The binder covers a broad face of bacterial holo-[acyl-carrier-protein] synthase, where β-strands display hydrophobic side chains beside a run of serines, and neighbouring helices add charged and aromatic groups. The design is an 80-residue minibinder with three helices and a long, acidic loop. All structures and outcomes here are computed, with binding predicted from a model's scoring of the interface rather than measured.

The target sequence: MIRGIGIDIISVEKVARALSRQARFRNRVFTPPEQALCEQRPSPATHYAGKFAAKEAFLKALGREERRGIGWRDIEVLNTPGGQPYYRISGPAGAALAEAGGKVLLSLSHSDGFAVAFCLIEK

The starting binder: QKNAKLYSKIGKEFAKLFRKYPETFQLFVNEIASSSSGALDDDDDDDGFPRFDDDDDDDDEKKKILKNALVIAIKFLASQ

Backbone model:
Amino acid sequence: MIRGIGIDIISVEKVARALSRQARFRNRVFTPPEQALCEQRPSPATHYAGKFAAKEAFLKALGREERRGIGWRDIEVLNTPGGQPYYRISGPAGAALAEAGGKVLLSLSHSDGFAVAFCLIEK
Amino acid sequence: QKNAKLYSKIGKEFAKLFRKYPETFQLFVNEIASSSSGALDDDDDDDGFPRFDDDDDDDDEKKKILKNALVIAIKFLASQ
């Protein structure tokens, strides 16, 4: 049974500008493991955009009332050795996910200067 | 055309999702249809988060991308 869905689309160029112009953006939104994954790539901004879109999609899937107290860094978006993205949810976000059903799925794509994330929470 | 690869990638992912979880189709359609720019009402926190204030022009482009991807997903499912 599906508890909620969320989708988000983010301009890679807008994320690139934030990374260059906002000194706190990188560290307030992304954990060190997430940053390492992005910085290994030829186009780090594309991957930062993907992870940010995935965090937004997760919050949308939880619903507006459940967002309180959740920090961006509590919603980690990591990669398997094969490159498959997945969520690692902690803190208040972890509690909210457990209340919602405990299963979360992520689909992440990027092309044409955009990143798109789809999040599904399953009971 | 412009953004054709993006539409195709998203459409294929939507088709996979709708096939595995058919109830997500209606949830997604409702999300697109009810999506209005809520930029002014969800930015009351001043915790220093960056504002990708996705103004009206960005929101219109995002809706167009999602609608085109939905059409592709429907065509892909119909070909199954």

Each round changes the binder and is compared with the incumbent, the best design so far.

What happens with Asn3→Tyr near the N-terminus and Gly48→Asp in the long loop? Predicted binding is about the same, and the starting design stays. Asn3 lies against target Asp112, and the larger tyrosine also reaches target Phe114. Asp48 only grazes target Arg28, where glycine had no lasting contact. Extra contact need not bring a net gain.

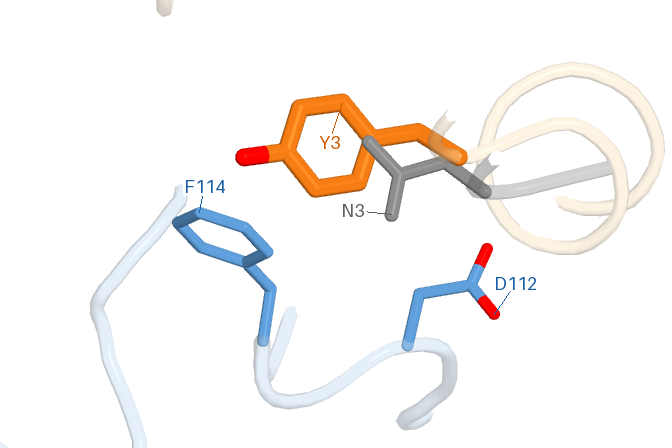
Asn3→Tyr beside target Asp112 and Phe114, with the old side chain gray, the new one orange and target residues blue. These views use one predicted model apiece and draw its polar contacts as dashes; only those that persist from model to model count as bonds in the text.

How about Ala4→Pro and Leu17→Met in the first helix, with Tyr21→His just beyond it? The variant is predicted to bind worse. Histidine keeps tyrosine's hydrogen bond to target Glu122 and its contacts with Ile2 and Leu120, but misses Leu105. Methionine holds target Phe118 and loses Leu120, while position 4 stays peripheral. Thinner cover of this hydrophobic patch may be the cost.

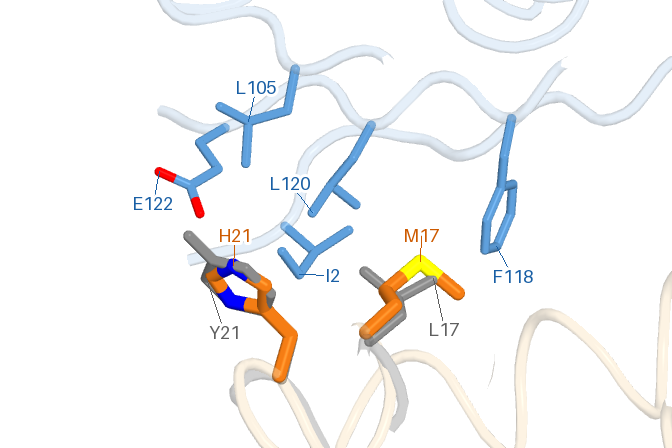
Tyr21→His and Leu17→Met with target Ile2, Leu105, Phe118, Leu120 and Glu122.

What if Leu17→Val is paired with Phe49→Tyr in the long loop? The score shows no real difference. Valine also keeps target Phe118 and gives up Leu120. Tyr49 rests on target Trp72, as phenylalanine did, and its hydroxyl adds a hydrogen bond to Glu56. Either both changes are mild or they cancel.

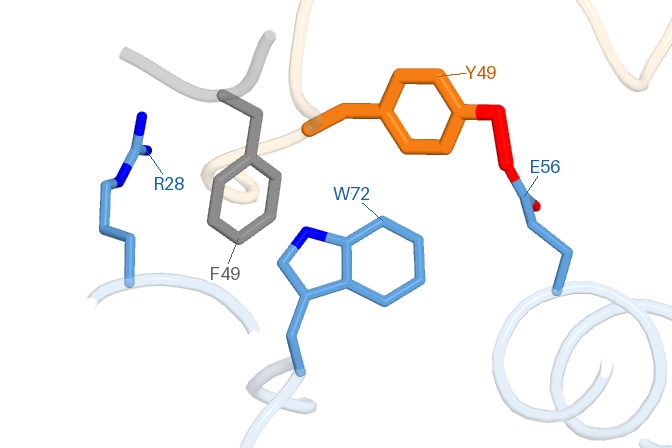
Phe49→Tyr with target Arg28, Glu56 and Trp72.

Where do Ile10→Trp in the first helix and Lys62→Tyr in the third lead? Predicted binding is far weaker, and the binder can no longer be placed reliably. In the incumbent, Ile10 sits on target Val116, and Lys62 lies along target Ile9 and hydrogen-bonds to its backbone. Tryptophan may be too bulky, or tyrosine unable to replace that bond.

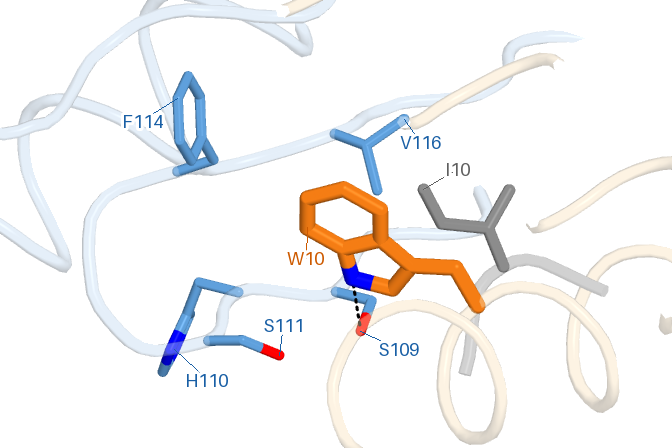
Ile10→Trp with target Ser109, His110, Ser111, Phe114 and Val116.

What comes of Asn3→Ala, Leu6→Phe and Glu13→Asp, in and just before the first helix? The result is inferior by the score. Ala3 lets go of target Asp112, while Asp13 keeps the hydrogen bond to target Ser107. Phe6 spreads onto target Ser109, His110 and Val116 but loses leucine's backbone hydrogen bond to Asp112. Binder Lys9 also loses its bond to the His110 backbone, so the ring may be displacing the helix.

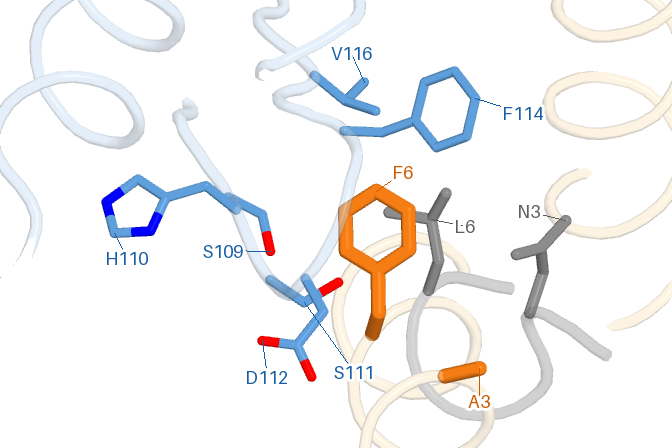
Leu6→Phe and Asn3→Ala with target Ser109 through Asp112, Phe114 and Val116.

And Leu6→Lys together with Leu66→Lys in the third helix? The pair is predicted to destabilize the complex severely, leaving no trustworthy arrangement. Leu6 had covered target Ser111, Asp112 and Phe114, and Leu66 target Ile7 and Ile9. Burying charge against such largely nonpolar surfaces is a likely penalty at one or both sites.

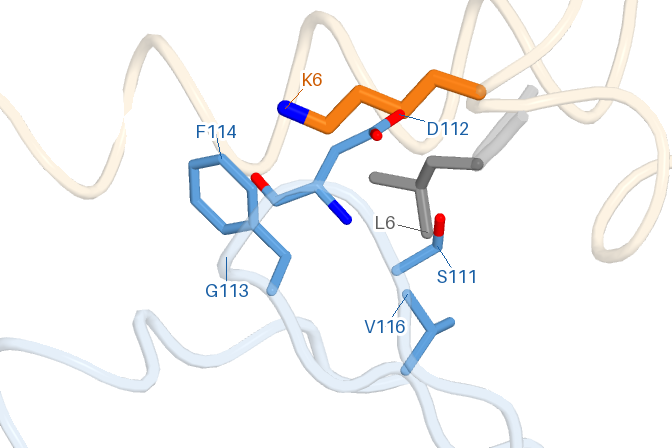
Leu6→Lys, laid onto the earlier design's pose, with target Ser111 through Phe114 and Val116.

How does the binder respond to Phe49→Leu and Ile65→Arg? It is predicted to bind far worse, and its position becomes uncertain. Phe49 had offered an aromatic partner to target Trp72, and Ile65, in the third helix, a nonpolar one to target Ile9 and Phe114. Losing the ring or adding the charge could each be responsible.

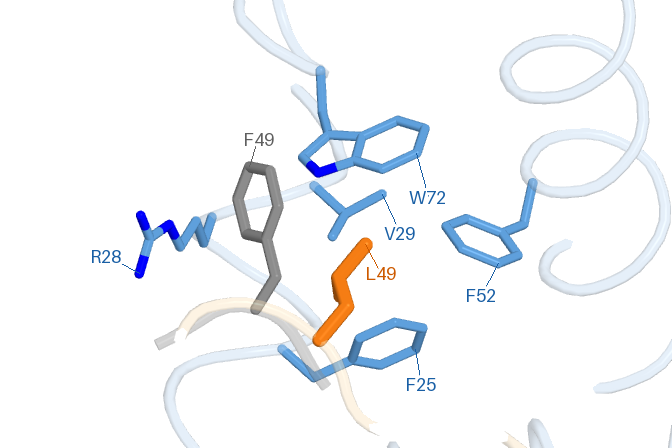
Phe49→Leu with target Phe25, Arg28, Val29, Phe52 and Trp72.

What do Ala4→Arg and Lys9→Leu do in the first helix? Predicted binding hardly moves, so the starting design remains the incumbent. Arg4, like alanine, only brushes target Asp112. Leu9 trades lysine's contact with target Ser111 and hydrogen bond to the His110 backbone for contact with Ser109. That bond appears dispensable here.

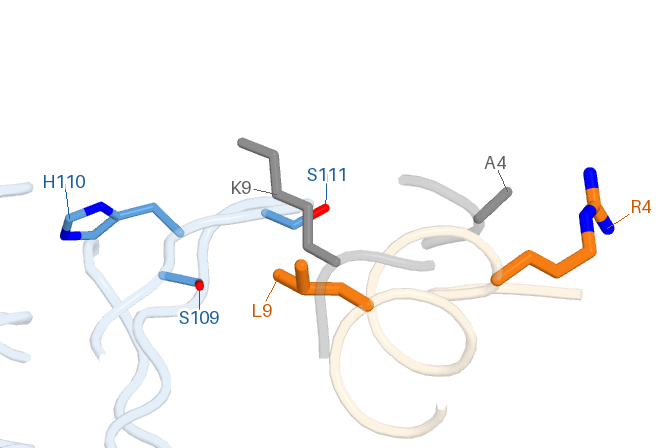
Lys9→Leu and Ala4→Arg with target Ser109, His110 and Ser111.

What follows from Asn3→Tyr combined with Glu13→Lys? This design is predicted to bind better and becomes the incumbent. Tyr3 again reaches target Phe114. Lys13 retains the hydrogen bond to target Ser107 and lays its long chain across Ser109 and Phe118, while the second helix gains contacts with target Ile5 and Leu120. Since Tyr3 came with no gain earlier, lysine is the likelier contributor, though it is not tested alone.

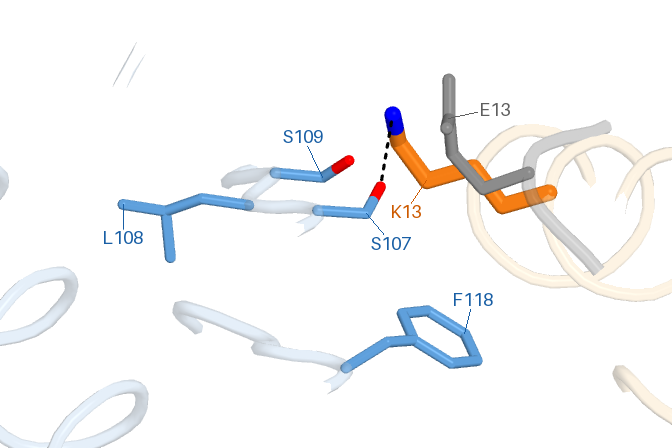
Glu13→Lys with target Ser107, Leu108, Ser109 and Phe118.

What about Lys5→Ser in the first helix and Leu27→Val in the second? Predicted binding is weaker. Serine turns a glancing contact with target Ser111 into a hydrogen bond, and valine still meets target Ile5. But binder Phe28 leaves target Leu120, and binder Glu31 leaves Ile5. The shorter valine, a poorer helix former, may unsettle the second helix.

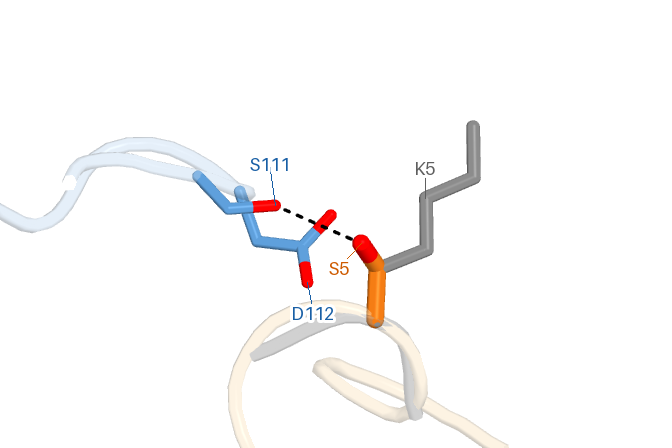
Lys5→Ser with target Ser111 and Asp112.

How do Ala39→Gly and Leu40→Phe fare in the long loop? They are level with the incumbent by the score and are not kept. Ala39 had touched target Arg64, and Leu40 had skimmed Glu56, Arg64 and Arg67. Neither replacement holds a lasting contact, which suggests those touches contribute little.

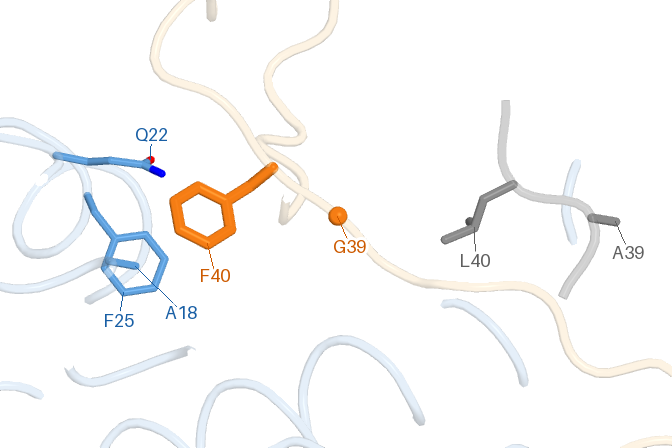
Leu40→Phe and Ala39→Gly, the old binder laid onto the new pose, with target Ala18, Gln22 and Phe25.

Suppose the changes are Lys13→Thr, Leu40→Glu and Ile65→Trp? The variant is far inferior by the score, with no dependable placement. Threonine is probably too short to span target Ser107, Ser109 and Phe118 as lysine does. Glu40 adds charge to an already acidic loop, and tryptophan may crowd target Ile9 and Phe114, where isoleucine fitted. The blame cannot be divided.

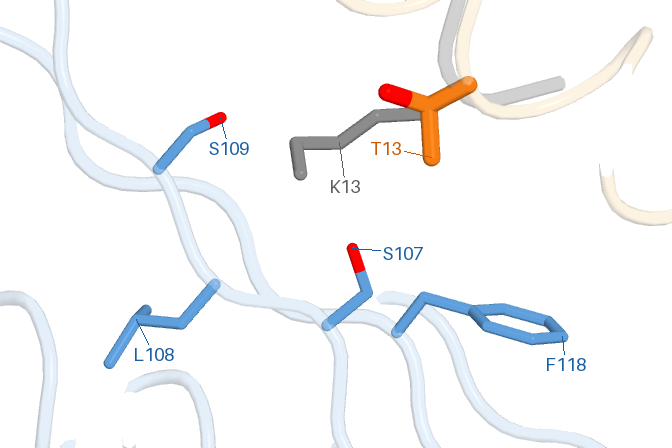
Lys13→Thr with target Ser107, Leu108, Ser109 and Phe118.

What of Ala4→Gly, Leu6→Ile and Phe14→Tyr, all in the first helix? They are predicted to destabilize the complex greatly, and no binding arrangement is credible. Phe14 had rested on target Ile7 and Phe118, where a hydroxyl might find no partner. Glycine could loosen the helix, and isoleucine reshapes the side chain facing target Ser111, Asp112 and Phe114. Any of these could matter.

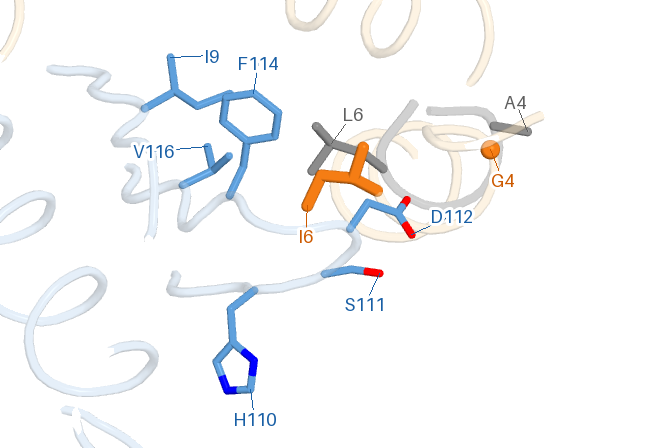
Leu6→Ile and Ala4→Gly with target Ile9, His110, Ser111, Asp112, Phe114 and Val116.

What results from Gly38→Pro in the long loop and Leu66→Gln? Predicted binding is much weaker. Position 38 has no lasting contact either way, though proline could restrict the loop. Gln66 meets target Ile9 instead of leucine's partner Ile7, and the other two helices shed contacts. As with lysine earlier, a polar group at 66 plausibly suits these isoleucines poorly.

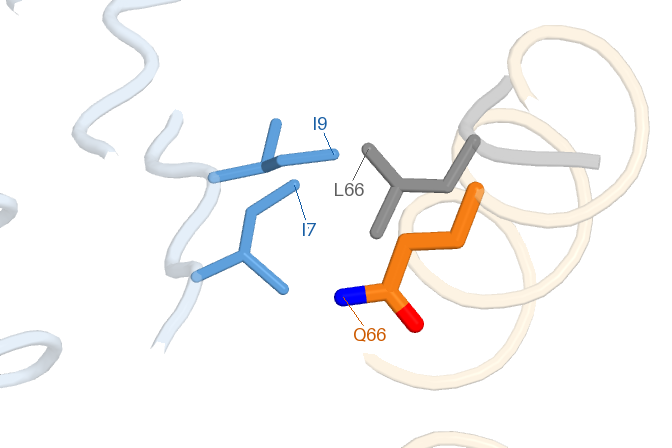
Leu66→Gln with target Ile7 and Ile9.

Where do Ile10→Leu, Val29→Ala and Leu40→Tyr take the design? It is predicted to bind far better and takes over as the incumbent. Leu10 covers the same target Val116 and Phe118 as isoleucine, position 29 in the second helix stays off the interface, and Tyr40 settles against target Glu56, which leucine only skimmed. Binder Leu6 gains Val116, and Lys13 moves its hydrogen bond from target Ser107 to the Leu108 backbone. The first helix may be better seated, but these modest shifts do not fully explain so large a gain.

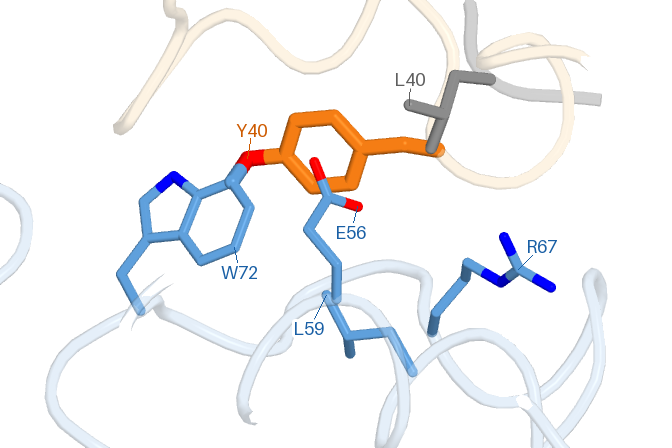
Leu40→Tyr with target Glu56, Leu59, Arg67 and Trp72.

What happens under Leu6→Ile, Tyr21→Asn and Asp45→Tyr? The design is predicted to bind much worse. Ile6 keeps the backbone hydrogen bond to target Asp112 and exchanges Phe114 for Ser109 and His110. Loop position 45 has no lasting contact before or after. Asn21 abandons target Ile2, Leu120 and Glu122, hydrogen bond included, making the lost ring the leading suspect, as the histidine variant also suggests.

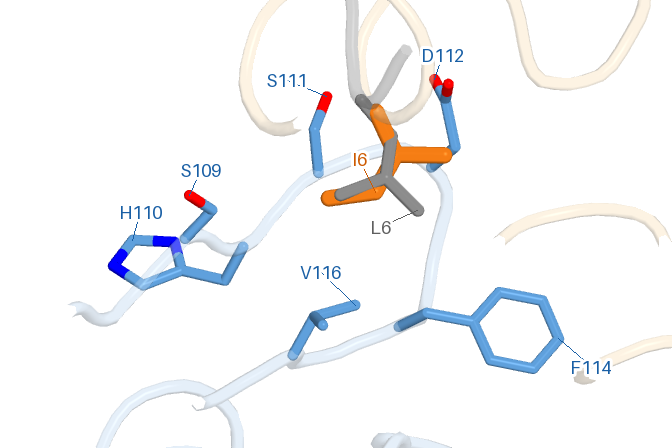
Leu6→Ile with target Ser109 through Asp112, Phe114 and Val116.

How do Phe14→Met and Asp47→Glu compare? They are far inferior by the score. Methionine keeps target Phe118 but loses Ile7, and in the loop Glu47 meets target Arg28 where aspartate touched Trp72. Binder Lys5 also loses a backbone hydrogen bond to target Asp112. With the tyrosine result, this suggests that position 14 needs phenylalanine's flat, nonpolar ring, although neither round isolates it.

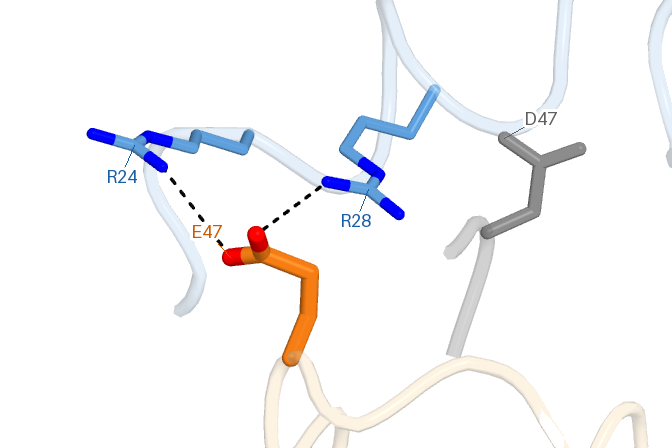
Asp47→Glu, the old binder laid onto the new pose, with target Arg24 and Arg28.

And Leu6→Ile with Asp58→Glu in the third helix? The pair is predicted to stabilize the complex and is adopted. Ile6 again trades target Phe114 for Ser109 and His110 while holding Asp112. Asp58 had been only grazing target Lys14, and the longer glutamate forms a salt bridge with it. Binder Asp53 and Lys62 gain hydrogen bonds to target Lys14 and Ile9. Isoleucine is evidently acceptable at 6, so its two earlier setbacks probably came from the accompanying changes.

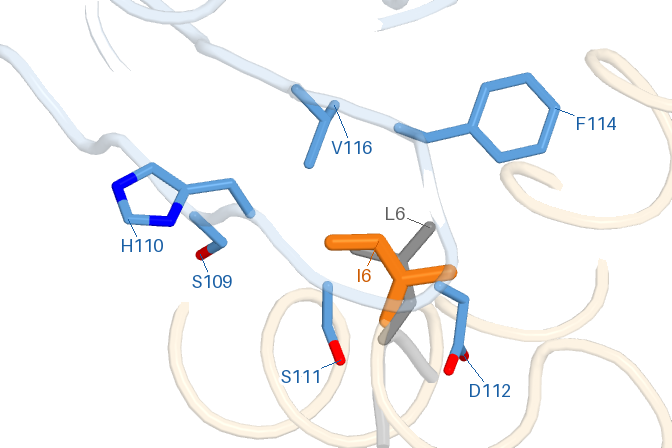
Leu6→Ile with target Ser109, His110, Ser111, Asp112, Phe114 and Val116.

This design is the best overall, predicted to bind far better than the start through a confidently modelled interface. It carries Asn3→Tyr, Leu6→Ile, Ile10→Leu, Glu13→Lys, Val29→Ala, Leu40→Tyr and Asp58→Glu.

Its sequence: QKYAKIYSKLGKKFAKLFRKYPETFQLFANEIASSSSGAYDDDDDDDGFPRFDDDDDEDDEKKKILKNALVIAIKFLASQ

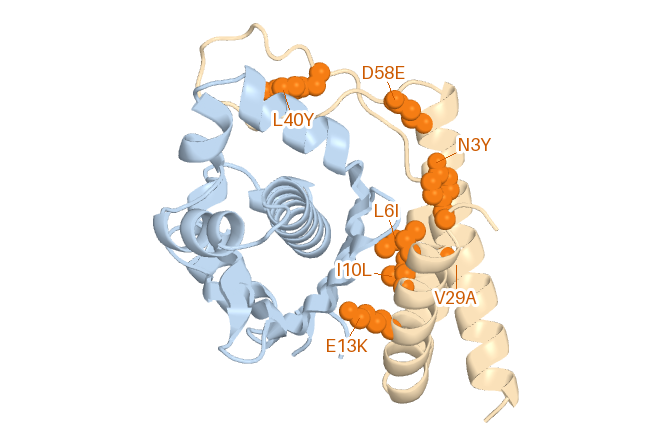
The final complex, target pale blue and binder pale orange, with side chains that differ from the start as orange spheres.

So what does this target want? Allowing that the changes came in groups, the predictions favor a closely fitted hydrophobic layer over its strands. That means a medium aliphatic side chain at binder position 6 beside the Asp112 loop, leucine at 10 over Val116, phenylalanine at 14 over Ile7 and Phe118, leucine at 27 on Ile5, and Ile65 and Leu66 against the target's Ile7, Ile9 and Phe114. Aromatic rings are favored at binder 21, where tyrosine covers a nonpolar patch and bonds to Glu122, and at 49, against Trp72.

Around that layer, the predictions favor long polar side chains: lysine at binder 13 and 62, reaching the target's backbone, and glutamate at 58, reaching its Lys14. Tyrosine at 40 accompanies the largest gain, but its role is uncertain. They argue against charge at binder 6, 65 or 66, glutamine at 66, tryptophan at 10 or 65, and replacing the rings at 14 or 21.